Reading a minibinder interface on a probable nicotinate-nucleotide adenylyltransferase

Target, probable nicotinate-nucleotide adenylyltransferase from Colwelliaceae (possibly one domain of it): MATHNLTKQRIGILGGTFDPIHNGHLYPAIACIDTLALDQLLLLPAHIPPHKNTTVASPEHRKNMVALASKTHKKCQLDARELLRDTPSYTVETLKEISQQQPNWQLFFIIGMDSLLTFTSWFQWRDILKYCHLIVTVRPGYQRDTLSKENLKLLRPFFTHNHLRLTTTHAGLIGFVQQKSFDISSTNIRHSIRDGEINQNDMPKEVANYIFQHNLYR
Starting minibinder, 63 residues: MESIFDYYGIDDEKRLDYAIEKMKEHLLKKYGKKYSESQAIVAMITYSVNPELMKEFLEFLKQ

A model of the two together, with the target as the first chain:
Amino acid sequence: MATHNLTKQRIGILGGTFDPIHNGHLYPAIACIDTLALDQLLLLPAHIPPHKNTTVASPEHRKNMVALASKTHKKCQLDARELLRDTPSYTVETLKEISQQQPNWQLFFIIGMDSLLTFTSWFQWRDILKYCHLIVTVRPGYQRDTLSKENLKLLRPFFTHNHLRLTTTHAGLIGFVQQKSFDISSTNIRHSIRDGEINQNDMPKEVANYIFQHNLYR
Amino acid sequence: MESIFDYYGIDDEKRLDYAIEKMKEHLLKKYGKKYSESQAIVAMITYSVNPELMKEFLEFLKQ
């Protein structure tokens, strides 16, 4: 059995704060593995400055929970590079680093619809597309979310619904993948745990066990 | 471009405005409430990846 690219690998990247990581992060990104024929899915926890209280769990705890979550699928793995830096990372710098270290990788940066709505405010967002295709996971049905006409006009030239173009073009497109609806958020998980409840269906059991063992989010 | 945006020729302002207004009309009929331009734009994206919703919207446009 021959492949179309004997040295080329298709790498999904799921970035996020992951405070904690949960199935609303994992299931849509794992679904992208089959849809886009990905060889690997990197789980990339973001660095959050410790002085801002933008995360409840420490970077070390978030790293450990992501590592546990990565074991739920053979193609998933932790990439902790942003957590190892002293400062917050810009996505464009992380993608440039990965591309330089792994020139045979084709990158698919996976985001939810909420991140697409603010993507034009990301640092050097056009340069991000030089290193990857952006893959937007879209929940079924209607949402209250808004996108301005101005931002749509900026993004629309990159849109494609033809997944063959994602294969034939190395980078620079915004593709879309339909996902199942998951009513799971880190904020709701943290609130539920403060109230003494953890729903084992919201996250891998090993992540839930980790949260319990370390008294996180109480 | 192989999307709902290509189907309407959303390569100029007038075609984009038309598509947005038709989506707003469709959503009003479907859900019984008014939607903003910005909400309709998100709906257009959502419809573009859902074959059943897209078929429903295209049938609405033929009326």

Every structure here was modelled, and every verdict on binding came from a score computed on such models; nothing was measured at the bench.

The target's site combined two kinds of surface. One was greasy: Met113, Leu152, Phe159 and Phe176, with Val138 nearby. The other was basic: Lys149, Lys153 and Arg156 on helices, and Arg144 in a loop running from Arg139 to Ser148. In the starting binder, Phe5 on helix 1 and Leu16 on helix 2 packed near Leu152, while Glu13 and Asp17 on helix 2 formed salt bridges with Lys149. Helix 3 crossed the middle, with Ile41, Ile45 and Val49 facing nonpolar target residues. Each candidate below was compared with the template, meaning the best design so far.

The first candidate carried Lys33→Glu/Gln39→Glu/Leu53→Glu. In the starting binder, Lys33 (loop) and Leu53 (helix 4) had no steady target contact, and Gln39 (helix 3) only grazed Arg144, Asp145 and Thr146. My guess is that the trio strengthens binding, as the model predicted, and it became the template. Glu33 and Glu39 both formed salt bridges with the target's Arg144, and the backbone of residue 39 hydrogen-bonded to Tyr142. Glu53 made only slight contact. Placing acids beside an arginine probably helped.

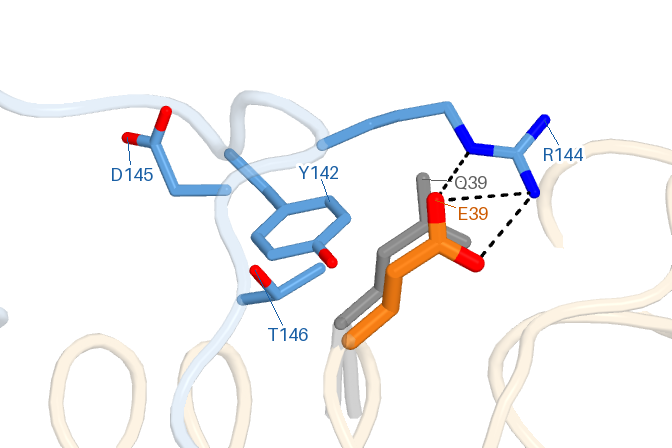
Gln39→Glu, with the old side chain in gray, the new one in orange, and target residues including Tyr142 and Arg144 in blue. Dashes in these pictures mark polar contacts in a single prediction; a bond that most other predictions lack is treated as absent in the text.

Next came Glu2→Lys/Val49→Arg/Glu53→Thr. Glu2 touched nothing steadily, Val49 on helix 3 packed against Val138, Phe176 and Gln178, and Glu53 brushed Gly141 and Tyr142. Binding to the target was examined for this candidate, and the predicted result was a large loss relative to the template, which stayed. The model gave no reliable placement, so new contacts cannot be read. A charged arginine probably suited the nonpolar surface of Val138 and Phe176 poorly.

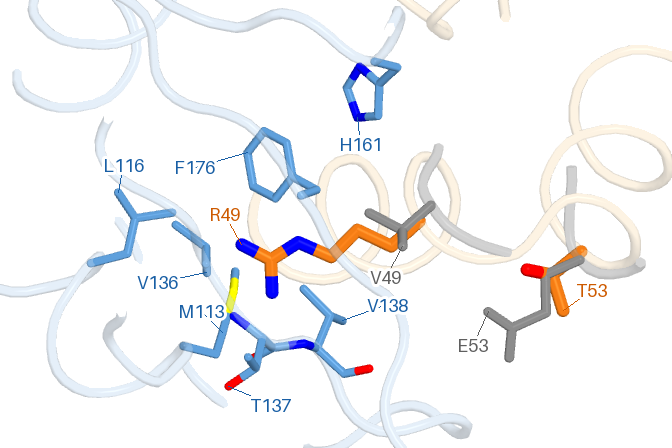
Val49→Arg and Glu53→Thr laid onto the earlier pose, near Val138 and Phe176.

The following candidate combined Glu2→Ile/Ala43→Leu/Ile45→Lys. Glu2 was again free of steady contact; on helix 3, Ala43 packed on Tyr142, and Ile45 on Met113, Phe159 and Phe176. If tested, this candidate should come out far behind the template, according to the prediction, so the template was kept. Its binding pose was too uncertain to interpret. Lysine's charge among three nonpolar residues is a likely problem, though the other substitutions may have contributed.

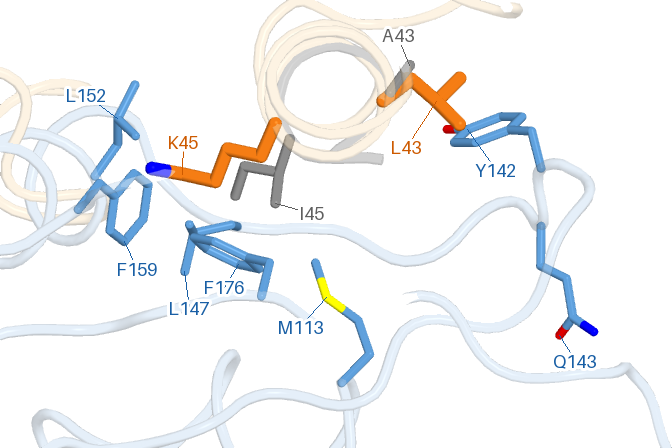
Ala43→Leu and Ile45→Lys laid onto the earlier pose, near Tyr142, Met113 and Phe176.

Then Phe5→Trp/Glu33→Asp/Glu37→Ala/Glu39→Val was tried. Phe5 packed on Leu152, Arg156 and Phe159; Glu33 and Glu39 held Arg144; Glu37 on helix 3 packed on Lys149. Predicted affinity for the target after these substitutions: sharply reduced. The template did not change. No trustworthy interface emerged to compare. Valine can neither pair with Arg144 nor hydrogen-bond through its side chain, which may be part of the cost.

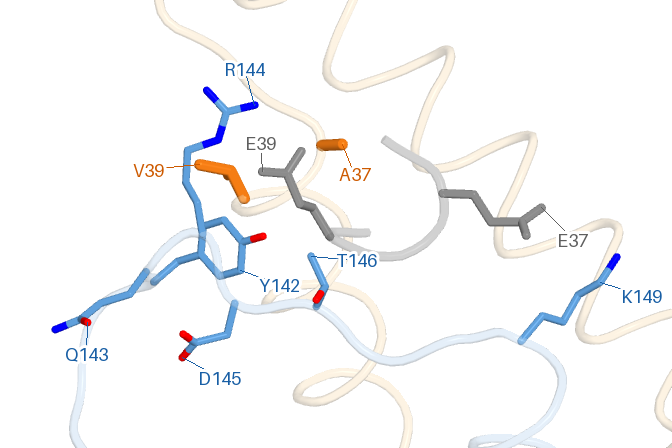
Glu37→Ala and Glu39→Val laid onto the earlier pose, near Lys149 and Arg144.

Leu16→Ala/Tyr35→Phe/Ser38→Ala/Glu53→Asn came next. Leu16 packed on Lys149, Leu152 and Lys153. Tyr35, in the loop before helix 3, packed on Tyr142 and Arg144. Ser38 packed on Thr146 and shared a backbone hydrogen bond with Leu147, while Glu53 touched the target lightly. The predicted effect on binding was strongly unfavorable, and the template stood. Phe35 and Ala38 kept their predecessors' contacts, but Ala16 only skimmed Arg156. The smaller side chain probably gave up useful packing.

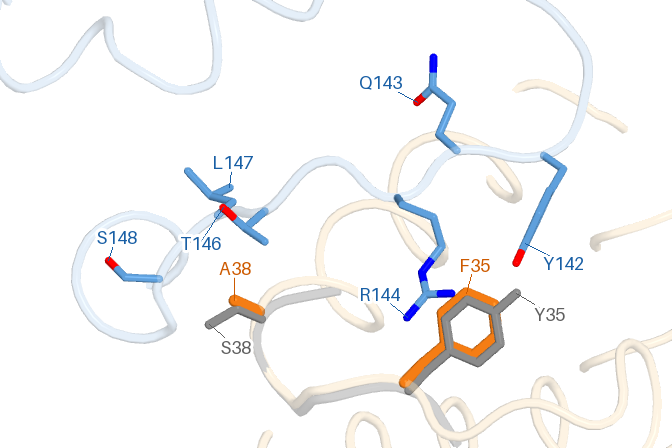
Tyr35→Phe and Ser38→Ala, near Tyr142, Arg144, Thr146 and Leu147.

Another candidate had Leu16→Asp/Tyr35→Met/Val49→Phe/Pro51→Gln. Leu16, Tyr35 and Val49 made the contacts already described, and Pro51 on helix 4 lightly touched Gln178. The binder bearing these substitutions was predicted to stick to the target much worse than the template, which was retained. Asp16 formed a salt bridge with Arg156, Met35 held its neighbors, Phe49 shifted to His161 and Phe176, and Gln51 lost contact. The new salt bridge probably did not repay the lost greasy packing of Leu16.

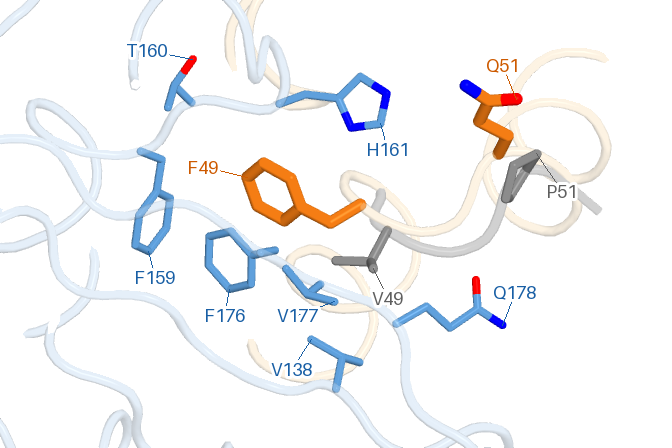
Val49→Phe and Pro51→Gln, near Val138, His161, Phe176 and Gln178.

Tyr8→Phe/Arg15→Asn/Ser38→Asp/Thr46→Ile followed. Tyr8 (helix 1) and Arg15 (helix 2) had no steady contact; Ser38 sat at Thr146 and Leu147, and Thr46 on helix 3 packed on Val138. My guess, following the prediction, is that the set strengthens binding; it became the new template. Asp38 kept the backbone hydrogen bond and packed on both Thr146 and Leu147. Ile46 reached Tyr142 as well as Val138, and Glu37 gained a salt bridge with Lys149. Isoleucine's larger nonpolar surface may have helped, but the four changes were not separated.

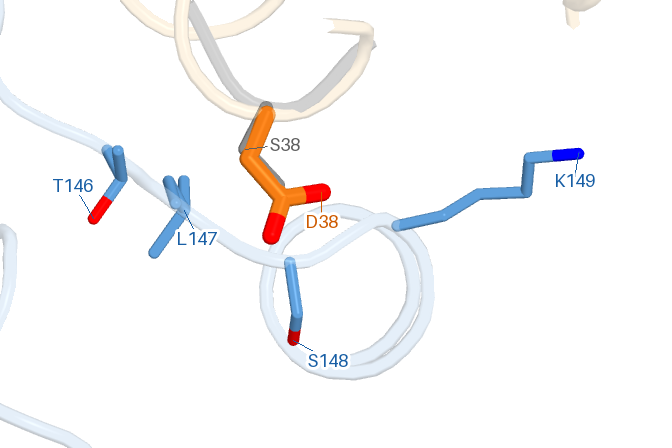
Ser38→Asp, near Thr146, Leu147 and Lys149.

On this template, Phe5→Tyr/Leu16→Ala/Ile45→Glu/Pro51→Ala was tried. Phe5 and Ile45 packed as before, Leu16 now rested on Lys149 alone, and Pro51 grazed Gln178. When binding was examined, the predicted result was a large loss relative to the template, which remained. The pose was not dependable enough to yield contacts. Glutamate's charge probably fitted poorly among Met113, Phe159 and Phe176.

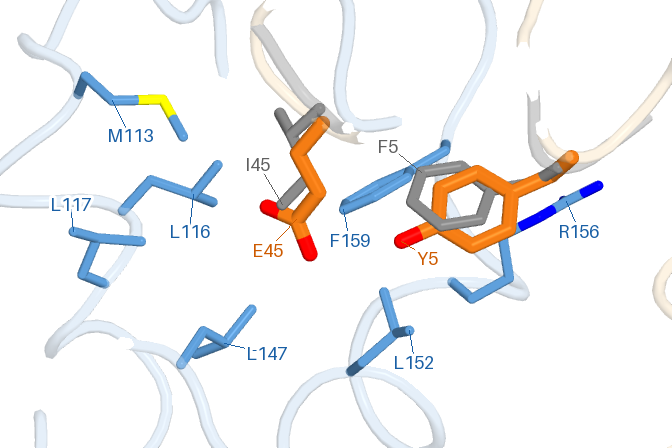
Phe5→Tyr and Ile45→Glu laid onto the earlier pose, near Leu152, Phe159, Met113 and Phe176.

The next candidate held Asp6→Glu/Ala40→Ile/Ile46→Tyr/Pro51→Ser. Asp6 on helix 1 formed a salt bridge with Arg156, Ala40 on helix 3 skimmed Tyr142, Ile46 packed on Val138 and Tyr142, and Pro51 touched Gln178 lightly. If tested, it should come out far behind the template, by the model's estimate, and the template was kept. Its interface could not be resolved. The bulkier residues at 40 and 46 may have crowded helix 3.

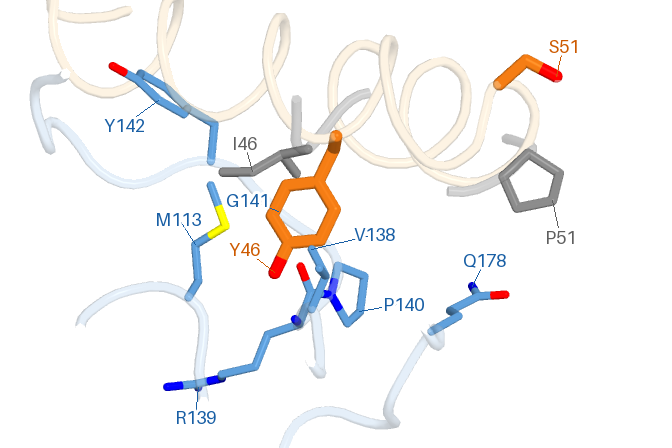
Ile46→Tyr and Pro51→Ser laid onto the earlier pose, near Val138, Tyr142 and Gln178.

Phe5→His/Leu16→Met/Glu39→Arg was then examined. Phe5 packed on Leu152, Arg156 and Phe159, Leu16 on Lys149, and Glu39 paired with Arg144. Predicted affinity after the change: greatly reduced, leaving the template in place. His5 lost steady contact, Met16 moved to Leu152, Lys153 and Arg156, and the side chain of Arg39 hydrogen-bonded to the backbone of Gln143. The more polar histidine probably replaced phenylalanine poorly at this greasy spot.

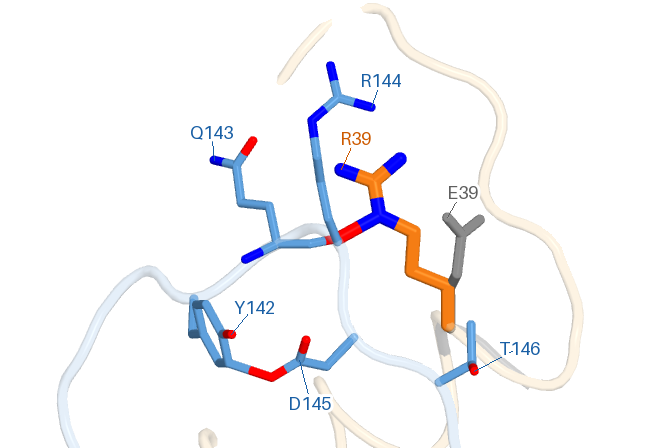
Glu39→Arg, near Tyr142, Gln143 and Arg144.

Tyr35→Phe/Asp38→Asn/Glu53→Leu came afterward. Tyr35 packed on Tyr142 and Arg144, Asp38 on Thr146 and Leu147, and the side chain of Glu53 now hydrogen-bonded to the backbone of Gly141. The predicted effect on binding was about null, so the template stayed. Phe35 and Asn38 kept their contacts, while Leu53 lost its own. Tyrosine's hydroxyl and aspartate's charge were probably not essential here.

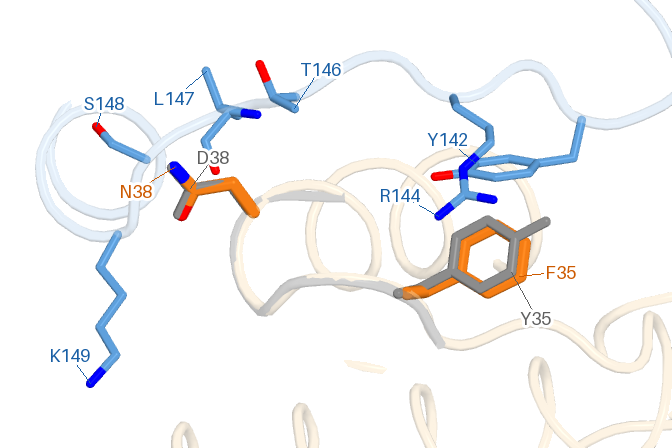
Tyr35→Phe and Asp38→Asn, near Tyr142, Arg144, Thr146 and Leu147.

Phe5→Glu/Glu13→Lys/Ile45→Leu was another combination. Phe5 and Ile45 occupied their greasy patches, and Glu13 formed salt bridges with Lys149 and Lys153. The binder bearing these substitutions was predicted to stick to the target far worse than the template, which was kept. Glu5 and Lys13 had no steady contact, whereas Leu45 retained all of isoleucine's. Lysine opposite two target lysines would be repelled, a likely part of the loss.

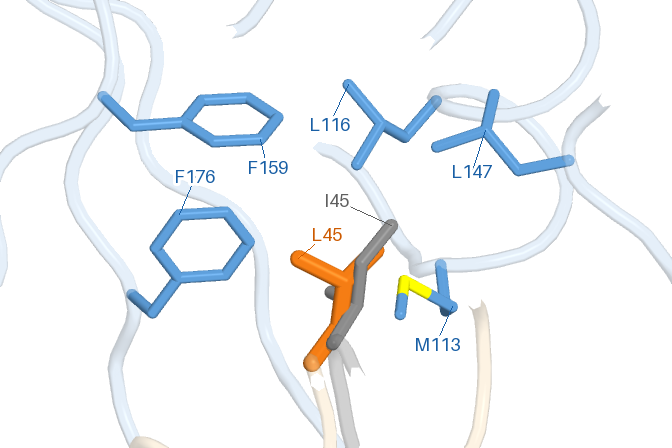
Ile45→Leu, near Met113, Phe159 and Phe176.

Leu27→Arg/Tyr31→Gln/Val49→Phe/Glu53→Ile followed. On helix 2, Leu27 packed on Tyr142 and Tyr31 brushed it; Val49 and Glu53 made their usual contacts. My guess is that this set weakens binding, as predicted, and the template held. Arg27 only skimmed Tyr142, Gln31 and Ile53 touched nothing steadily, and Phe49 kept Phe176 alone. The salt bridge from Glu33 to Arg144 also vanished. Thinner packing is a plausible cause, with no single culprit.

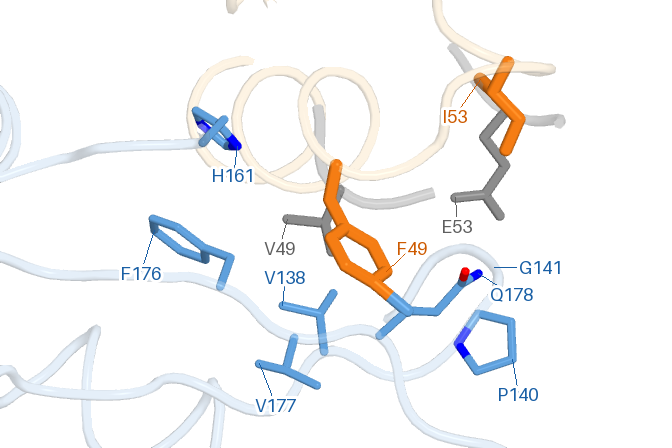
Val49→Phe and Glu53→Ile, near Val138, Phe176 and Gly141.

Lys14→Glu/Asp38→Asn/Glu39→Gln/Glu53→Leu was tested next in the model. Lys14 on helix 2 had no steady contact, Asp38 lay against Thr146 and Leu147, Glu39 paired with Arg144, and Glu53 held Gly141. Binding was examined, and the predicted result was approximate parity with the template, which was not replaced. Asn38 matched Asp38's contacts, and the side chain of Gln39 hydrogen-bonded to the backbone of Arg144. That polar contact may have offset the lost charge.

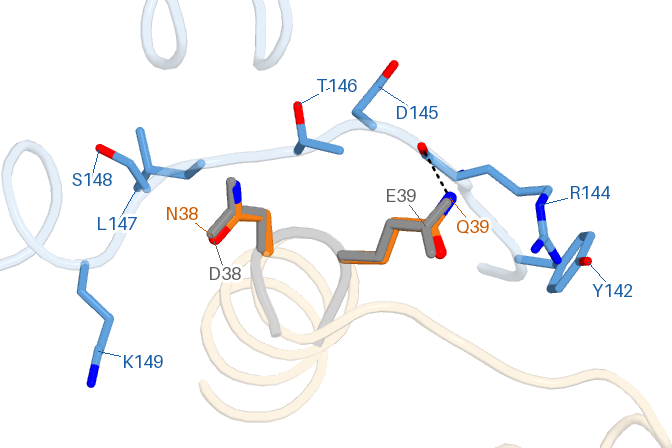
Asp38→Asn and Glu39→Gln, near Arg144, Thr146 and Leu147.

The next set was Glu13→Gln/Asp17→Gly/Leu27→Phe/Val49→Leu. Glu13 and Asp17 both formed salt bridges with Lys149, Leu27 packed on Tyr142, and Val49 on Val138, Phe176 and Gln178. If tested, this candidate should come out far behind the template, the model predicted, and the template remained. Contacts could not be assigned with confidence. Removing two negative charges near Lys149 probably hurt.

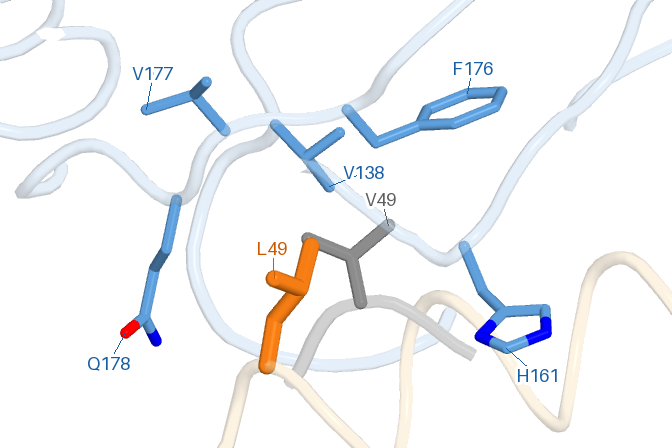
Val49→Leu, near Val138, Phe176 and Gln178.

Asp17→Trp/Tyr35→Glu/Asp38→Tyr/Ala43→Phe came next. Asp17 bridged to Lys149, Tyr35 packed on Tyr142 and Arg144, Asp38 on Thr146 and Leu147, and Ala43 on Tyr142. Predicted affinity: severely reduced, with the template unchanged. The model settled on no clear arrangement. Three large aromatic side chains in place of smaller ones may have caused crowding.

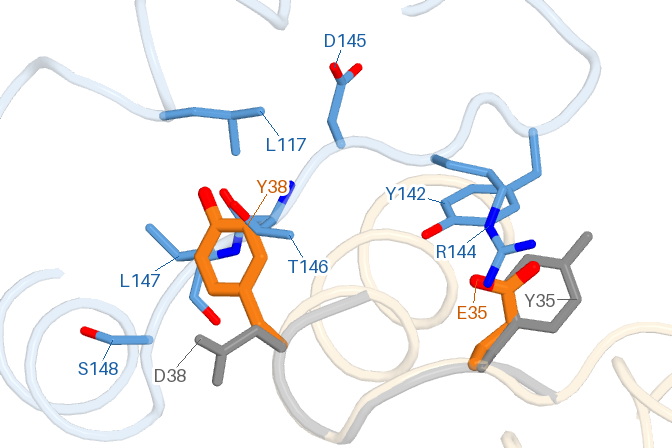
Tyr35→Glu and Asp38→Tyr laid onto the earlier pose, near Tyr142, Arg144, Thr146 and Leu147.

Glu13→Asp/Tyr35→Phe/Asp38→Asn/Glu39→Gln was then tried. Glu13 bridged Lys149 and Lys153, and the other three made the contacts described above. The predicted effect on binding was roughly null, and the template stayed. Asp13 kept its salt bridge with Lys153 only, Phe35 kept Tyr142 only, and Asn38 and Gln39 stayed engaged. Retaining a negative charge at 13 probably mattered more than its exact reach.

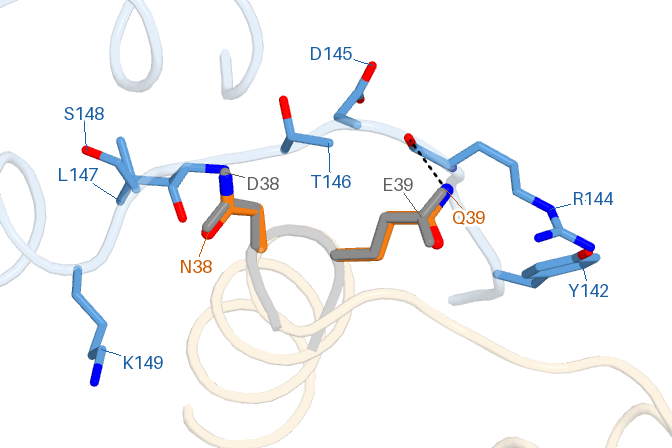
Asp38→Asn and Glu39→Gln, near Arg144, Thr146 and Leu147.

Another candidate bore Tyr31→Lys/Glu33→Lys/Tyr35→Phe/Glu53→Val. Tyr31 grazed Tyr142, Glu33 bridged Arg144, Tyr35 packed on both, and Glu53 held Gly141. The binder bearing these substitutions was predicted to stick to the target about as well as the template, which was kept. Lys31, Lys33 and Val53 lacked steady contacts, and Phe35 kept Tyr142. The contacts do not explain why losing the Arg144 salt bridge cost so little.

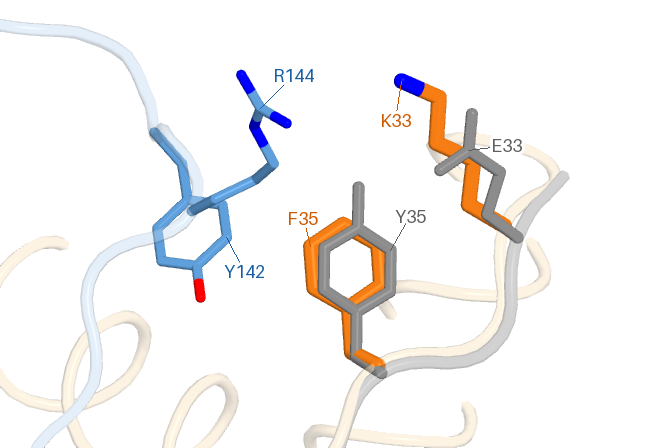
Glu33→Lys and Tyr35→Phe, near Tyr142 and Arg144.

The best design overall was therefore the template set by Tyr8→Phe/Arg15→Asn/Ser38→Asp/Thr46→Ile on top of Lys33→Glu/Gln39→Glu/Leu53→Glu, and it was predicted to bind better than the starting binder.

Best design: MESIFDYFGIDDEKNLDYAIEKMKEHLLKKYGEKYSEDEAIVAMIIYSVNPEEMKEFLEFLKQ

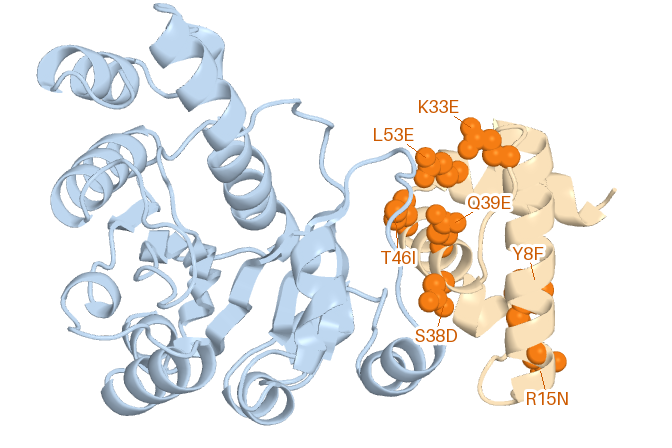
The whole complex, with the target in pale blue, the binder in pale orange, and the side chains that differ from the start as orange spheres.

What does this target want from a binder? The predictions favor nonpolar side chains of fitting shape at the core: Phe5, Leu16, Ile45, Ile46 and Val49. Every replacement tried at 5, 16, 45 and 49 sat in a losing candidate, as did tyrosine at 46. Those substitutions always came in company, so the size of each effect is unknown; Leu45 even kept its contacts.

Around that core, the predictions favor acids facing the basic residues. Position 13 tolerated aspartate, while lysine and glutamine there appeared only in losing sets. Asp17 and Glu37 both paired with Lys149, and their replacements also appeared only in losing sets. At 39, glutamate or glutamine served, but valine and arginine came with losses. Asparagine did as well as aspartate at 38, and phenylalanine as well as tyrosine at 35. Positions 33 and 53 looked forgiving: Lys33, Leu53 and Val53 all appeared in candidates level with the template.

The predictions advise against charge among Met113, Phe159 and Phe176, against positive charge opposite Lys149 and Lys153, and, more tentatively, against bulk at 43, where both leucine and phenylalanine came with large losses.